Substitutions in a minibinder against a bacterial DUF5615 family PIN-like protein

Target, the DUF5615 family PIN-like protein: MKLLLDQNLSFRFLDQLSARFPGSTQTRTAGLDRASDLQVWEYAKQNDLTVVTKDMDFYEIALARGIPPKIVWLRCGNVSNRYLLALLLKEADTIAAFIEEPESICLELP

Starting design: NEEIEEEAEKLFEKLMKKFTKIIKKMKKNGFSRKERKEIRRRLFFKLHRKLKKFLRKNLSPRRARRIVDKYGRIFVRIYRRIMAR

Backbone model:
């Protein structure tokens, strides 16, 4: 289960996520810091990554183009990086089950 | 479950009638690309929130997600069709 964190999520999460989400990356770490949302979406598709984002734009792309990749949409507003990391770790089993669902496009957290 | 899905369809149709009028008016009035995007995002979010609230009361999270996704796809298709003309 591999995640691609968008630019609005700290790349420093990757070390702390590695036990539950090995092989995860972030847009800056993957060299996508200047990429469009569509380019990021294509990268996730090519590399079997689930996109984690605060922005509904990735959900709209997935609705238009299909899955994979699936989208985890964080609807938590302006919260600390500590809260976001804790949320992802807390919901790791939920995310894993969602990724295995055959037709689901988007999981909203919390 | 068939009754819940029929009610979701009625709710979607009611919302989309209103949203279609807004989208057509926006197209006629020459809104900027940025303004059009913001209006689209607001309408989509409102549709999503209302459908999710109804469906989550009556269906499992997994099934509610699938139906919400279905209508999200239809919204995107309708929006694109209107704006392409």
């Amino acid at each position: 289960m591999k995640l691609l964190l968008d630019q609005n999520l700290s790349f420093r999460f990757l070390d702390q996520l590695s036990a539950r989400f090995p092989g995860s990356t972030q847009t800056r770490t993957a060299g996508l810091d200047r990429a469009s949302d569509l380019q990021v979406w294509e990268y996730a598709k090519q590399n079997d990554l689930t996109v984690v984002t605060k922005d509904m734009d990735f959900y709209e792309i997935a609705l238009a183009r299909g899955i994979p990749p699936k989208i985890v949409w964080l609807r938590c507003g302006n919260v600390s990086n500590r809260y976001l990391l804790a949320l992802l770790l807390k919901e790791a089993d939920t995310i894993a089950a969602f990724i295995e669902e055959p037709e689901s496009i988007c999981l909203e957290l919390p | 479950n068939e009754e819940i899905e029929e009610e979701a369809e009625k709710l979607f149709e009611k919302l989309m009638k209103k949203f279609t009028k807004i989208i057509k008016k926006m197209k006629k009035n020459g809104f900027s690309r940025k303004e059009r995007k913001e209006i689209r995002r607001r309408l989509f979010f409102k549709l999503h929130r209302k459908l999710k609230k109804f469906l989550r009361k009556n269906l499992s999270p997994r099934r509610a997600r699938r139906i919400v996704d279905k209508y999200g796809r239809i919204f995107v298709r309708i929006y694109r069709r209107i704006m392409a003309r």

All structures were predicted, and every binding outcome was computed from their interfaces rather than measured.

The first variant, R40K+R66D, was predicted to be strongly deleterious relative to the starting design. Binder Arg40 and Arg66 had formed salt bridges with target Glu60 and Glu103, respectively, whereas the variant could not be placed reliably on the target. Lysine preserved the positive charge, while aspartate may have repelled Glu103, but the two effects were not separated.

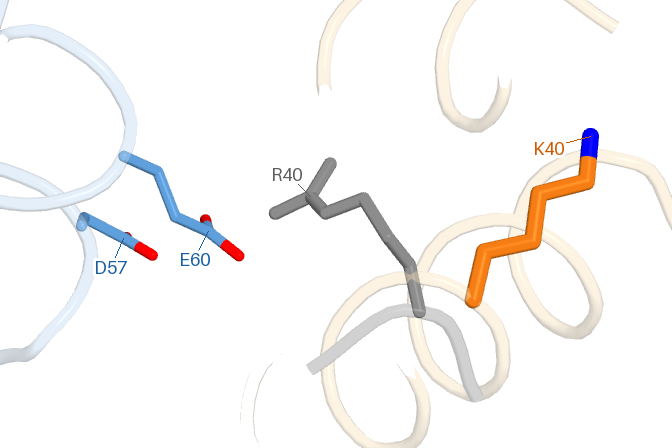
R40K near target Asp57 and Glu60, overlaid on the earlier pose, with the old side chain gray, the new one orange and target residues blue. Dashes in these pictures mark polar contacts in a single prediction; only those that persist from model to model count as bonds in the text.

With D69S, predicted affinity fell sharply. Asp69, on the binder's third helix, had hydrogen-bonded to target Tyr59 and the backbone of Ile105, while also resting against Ile105. No dependable binding arrangement emerged with serine, which may have been too short to bridge these partners.

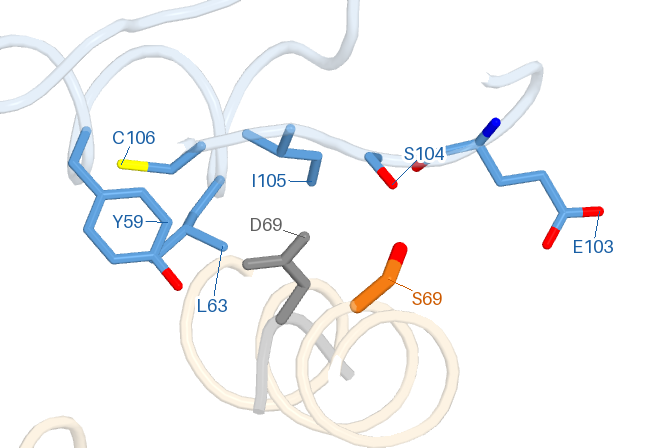
D69S overlaid on the earlier pose, near target Tyr59 and Ile105.

D69Q weakened the modelled interaction. The longer, neutral glutamine hydrogen-bonded to the backbone of target Ile105 and Cys106, but met Tyr59 only through packing. Backbone bonds alone apparently did not make up for the carboxylate's bond to the tyrosine.

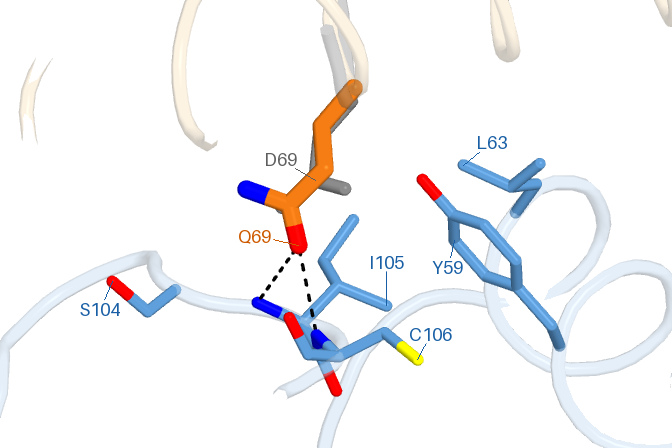
D69Q beside target Tyr59, Ile105 and Cys106.

D69A was predicted to be very harmful, and the binder's position became uncertain. A methyl side chain could supply none of the aspartate's hydrogen bonds to target Tyr59 and Ile105.

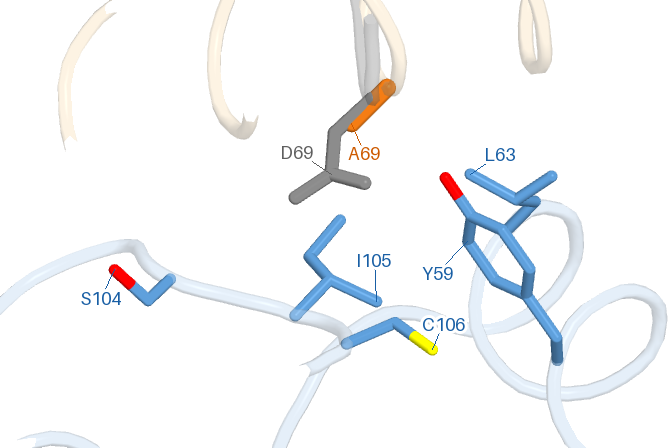
D69A with target Tyr59, Leu63 and Ile105.

D69I also produced a large fall in predicted affinity, again without a reliable docking arrangement. Isoleucine offered more bulk than alanine but no polar group, suggesting that filling the space was insufficient. The starting design remained the running best.

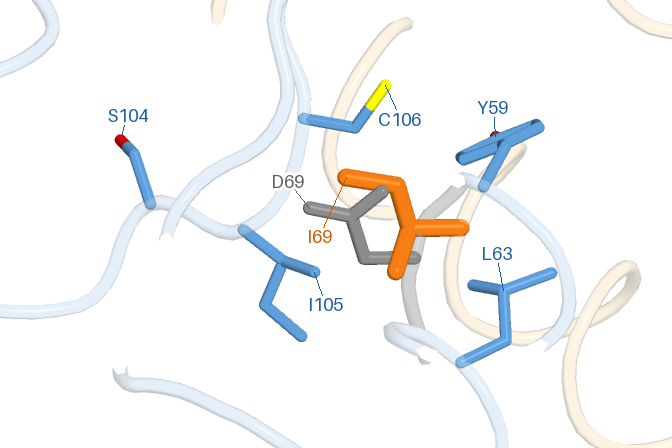
D69I with target Tyr59, Ile105 and Cys106.

F45L was predicted to be beneficial. Phe45, on the binder's second helix, had lain against target Trp73 and Arg75; leucine kept the Trp73 contact and exchanged Arg75 for Met56. The smaller aliphatic side chain probably fitted this hydrophobic surface better. Elsewhere, binder Arg73 gained contact with target Ile105, and binder Phe44 lost contact with Glu60. This variant became the running best.

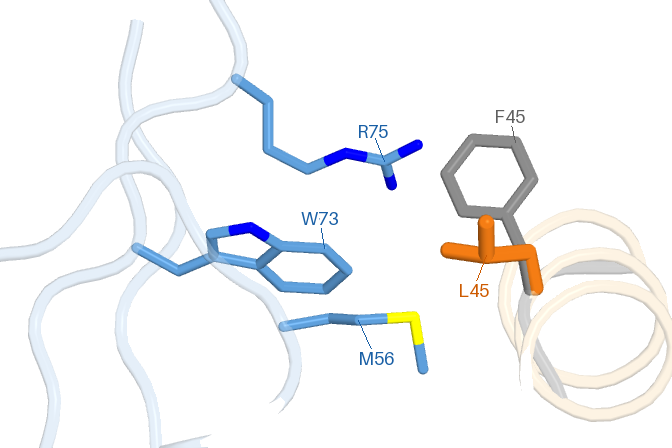
F45L among target Met56, Trp73 and Arg75.

With F44A, the modelled interaction became much weaker. The binder's phenyl ring had covered target Met56, Tyr59 and Leu63, whereas alanine only grazed Met56. Binder Arg41 also lost its contacts with Asp55 and Met56. A salt bridge gained between binder Arg66 and target Glu103 did not compensate, consistent with Phe44 serving as a hydrophobic anchor.

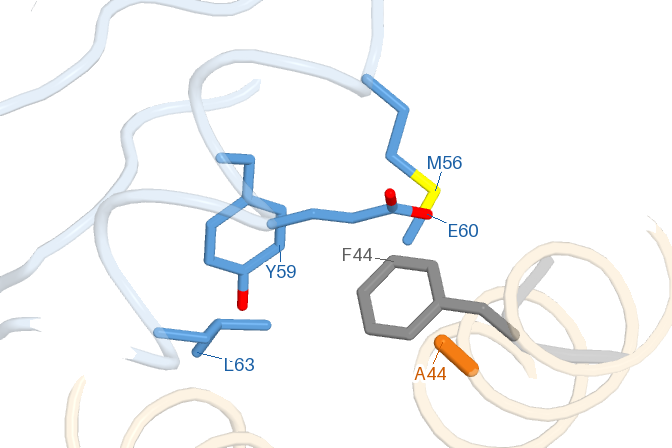
F44A facing target Met56, Tyr59 and Leu63.

D69F was predicted to be strongly deleterious. The ring packed against target Tyr59, Ala62, Leu63 and Ile105, but the aspartate's hydrogen bonds were gone. Other contacts shifted too: binder Arg41 traded its salt bridge with Asp55 for one with Glu60, and binder His48 lost contact with target Trp73. Broader packing seemed a poor replacement for the polar bonds.

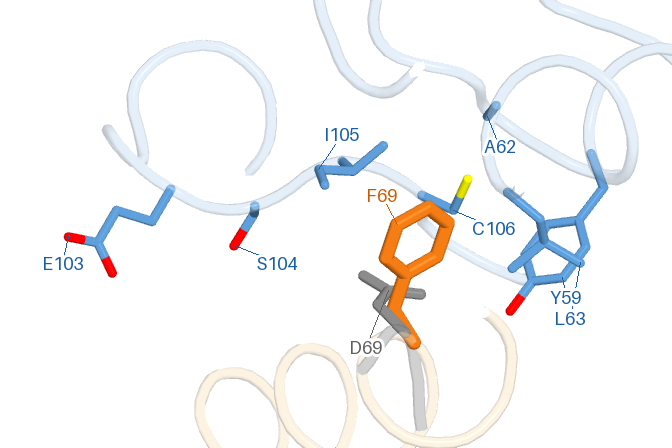
D69F among target Tyr59, Ala62, Leu63 and Ile105.

Predicted affinity fell with R65I. Arg65, on the third helix, had paired with target Glu101 and lain along Cys106 and Leu107, while isoleucine made no lasting contact. Binder Arg62 also lost contact with Glu101, and binder Asp69 lost its bond to the Ile105 backbone. Arginine's reach and charge probably helped hold this helix against the target's loop.

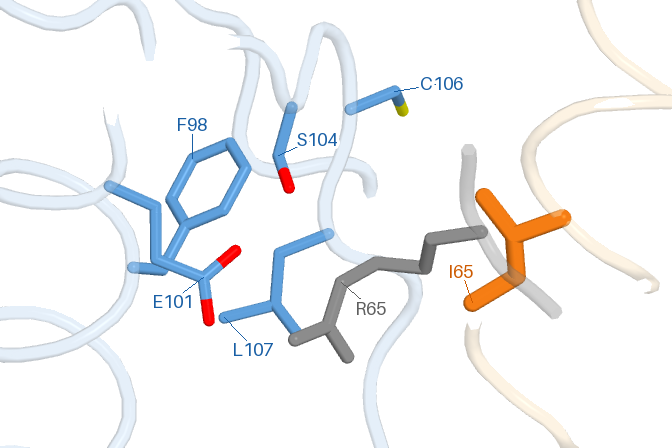
R65I near target Glu101, Cys106 and Leu107.

L55A was predicted to be neutral and was not retained. Neither side chain consistently touched the target from this position on the second helix. A salt bridge appeared between binder Arg66 and target Glu103, without evident benefit.

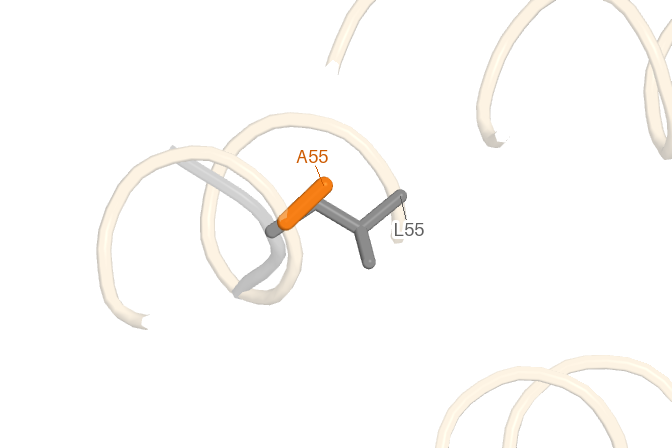
L55A, with no target residue close enough to be drawn.

D69S, now made in the F45L background, was again predicted to be very harmful. As before, replacing the aspartate bonded to target Tyr59 and Ile105 left the complex poorly defined, so Leu45 did not appear to relax this requirement.

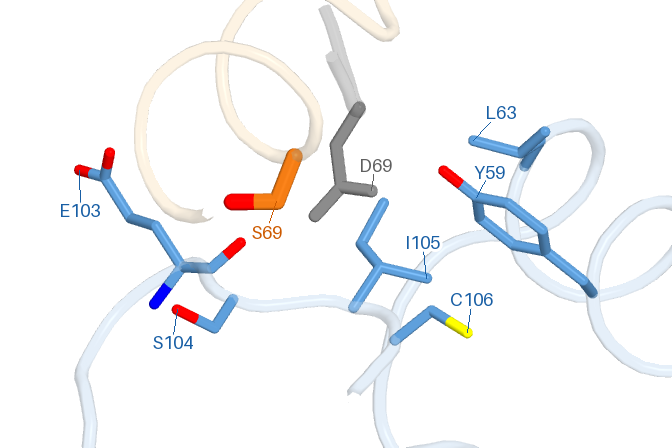
D69S overlaid on the earlier pose, beside target Tyr59, Ile105 and Cys106.

R73Q strengthened the modelled interaction. On the binder's third helix, both arginine and glutamine packed against target Leu63 and Ile105, so the contacts did not explain the gain. A shorter, uncharged side chain may simply have suited these nonpolar neighbors better. The running best now carried F45L+R73Q.

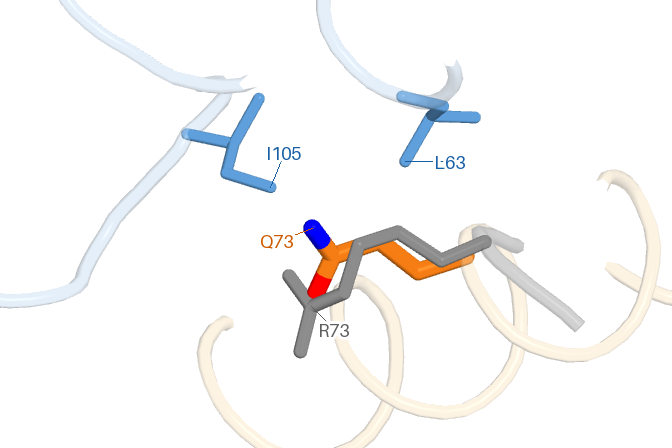
R73Q against target Leu63 and Ile105.

F44Y+R66E lowered predicted affinity greatly and left no trustworthy placement of the binder. Binder Phe44 had sat against target Met56, Tyr59 and Leu63, while Arg66 had only brushed Glu103. A hydroxyl might have been hard to bury in the hydrophobic patch, or glutamate might have repelled Glu103; neither substitution was tested alone.

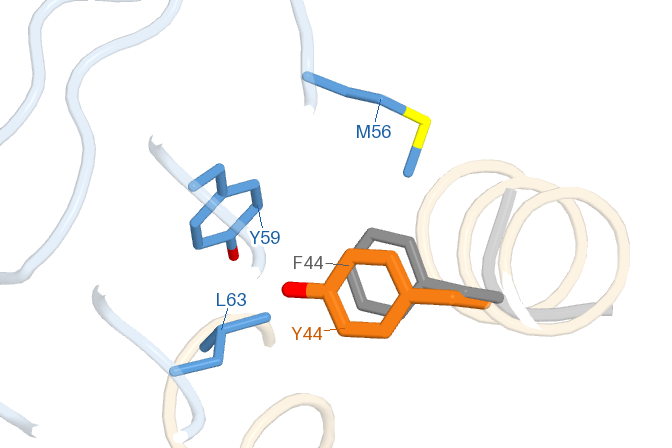
F44Y overlaid on the earlier pose, near target Met56, Tyr59 and Leu63.

L45W was predicted to be deleterious. Tryptophan gave up the leucine's contact with target Met56 and lay against Trp73 and Arg75, as the original phenylalanine had. Both aromatic residues thus fared worse than leucine, supporting the inference that a compact side chain reaching Met56 fitted best.

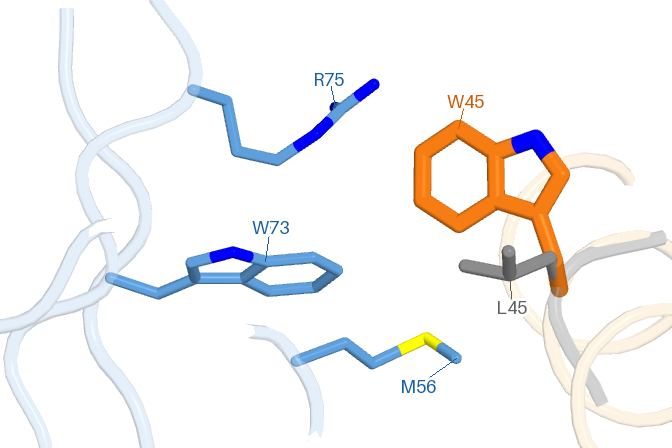
L45W among target Met56, Trp73 and Arg75.

The modelled interaction was far weaker with D69I+R80K. Isoleucine packed against target Tyr59, Leu63, Ile105 and Cys106, but lacked the aspartate's bonds to Tyr59 and to the backbone of Ile105 and Cys106. Binder Arg41 lost Asp55, and binder His48 lost packing against Tyr59 and Glu108. Lys80, like Arg80, scarcely reached target Ala64. D69I was the likelier cause, given its earlier effect alone.

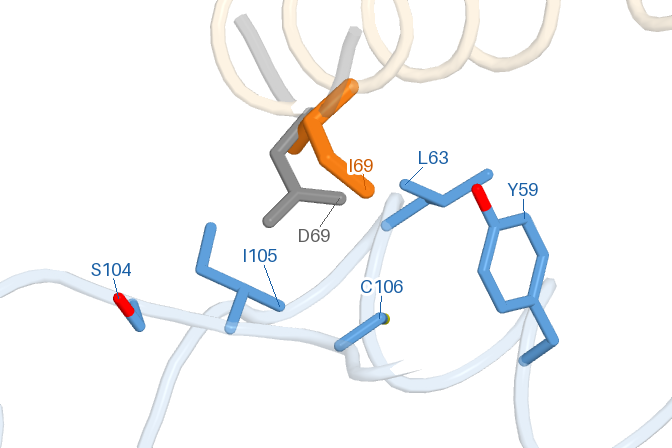
D69I beside target Tyr59, Leu63, Ile105 and Cys106.

R80L was predicted to be harmless but brought no gain, leaving the running best unchanged. The binder's arginine had made only a glancing contact with target Ala64, and leucine made no persistent one, suggesting that this position contributed little.

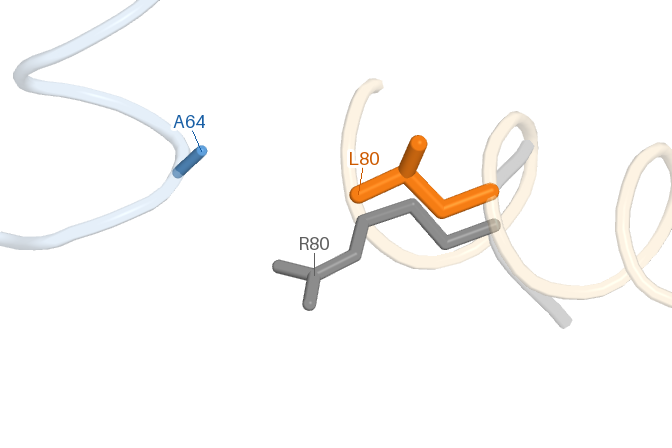
R80L near target Ala64.

Predicted affinity rose with H48Y+R49D. On the second helix, tyrosine kept the histidine's packing against target Tyr59, Trp73 and Glu108 and its hydrogen bond to Glu108. Binder Arg49 had made no steady contact, whereas Asp49 formed a salt bridge with target Arg75. The new charge pair, the larger ring or both could have contributed, since neither was isolated. Both substitutions were carried forward.

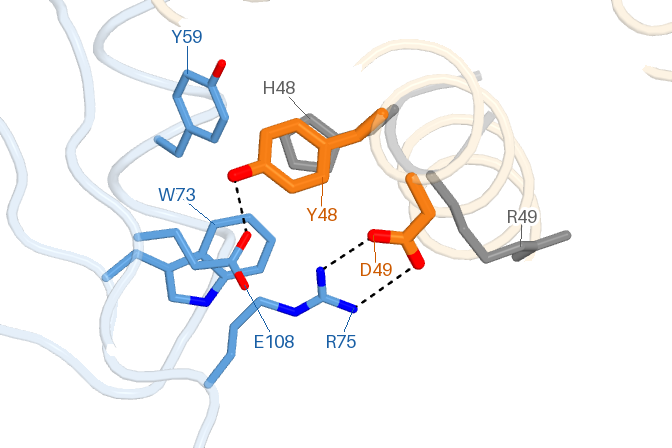
H48Y+R49D facing target Tyr59, Trp73, Arg75 and Glu108.

The best design overall combined F45L+H48Y+R49D+R73Q. Its interface was predicted with confidence, and its modelled interaction was much stronger than that of the starting design.

Final design: NEEIEEEAEKLFEKLMKKFTKIIKKMKKNGFSRKERKEIRRRLFLKLYDKLKKFLRKNLSPRRARRIVDKYGQIFVRIYRRIMAR

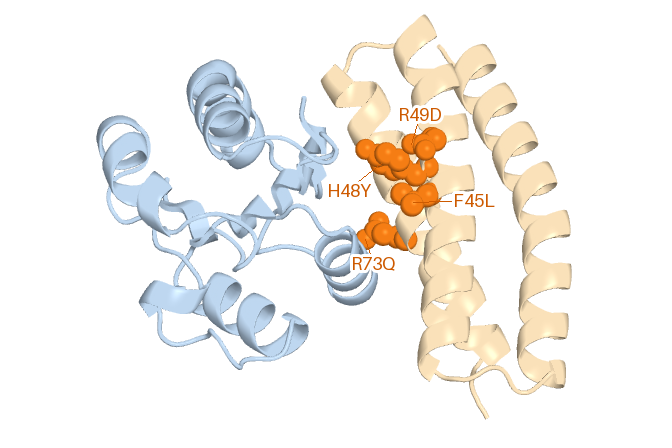
The final complex, with the target pale blue, the binder pale orange and side chains differing from the start as orange spheres.

Taken together, the predictions favored a hydrophobic center surrounded by matched polar groups. On the binder's second helix, this meant Phe44 against target Met56, Tyr59 and Leu63, and a compact Leu45 against Met56 and Trp73. Tyr48, bonded to target Glu108, and Asp49, opposite Arg75, were favored as a pair. Binder Lys37, Arg40, Arg41 and Lys52 complemented target Asp55, Asp57, Glu60 and Glu108, although their individual contributions were not established.

On the third helix, the predictions favored aspartate at position 69, bonded to target Tyr59 and the Ile105 backbone, over every replacement tried. They also favored a long, basic Arg65 reaching Glu101 and a neutral Gln73 beside Leu63 and Ile105, while binder positions 55 and 80 appeared tolerant. They argued against replacing Asp69, removing the ring at position 44, placing aromatic bulk at 45 or putting a short hydrophobic residue at 65. Acidic residues at 66, near target Glu103, were also suspect, but were seen only alongside other substitutions.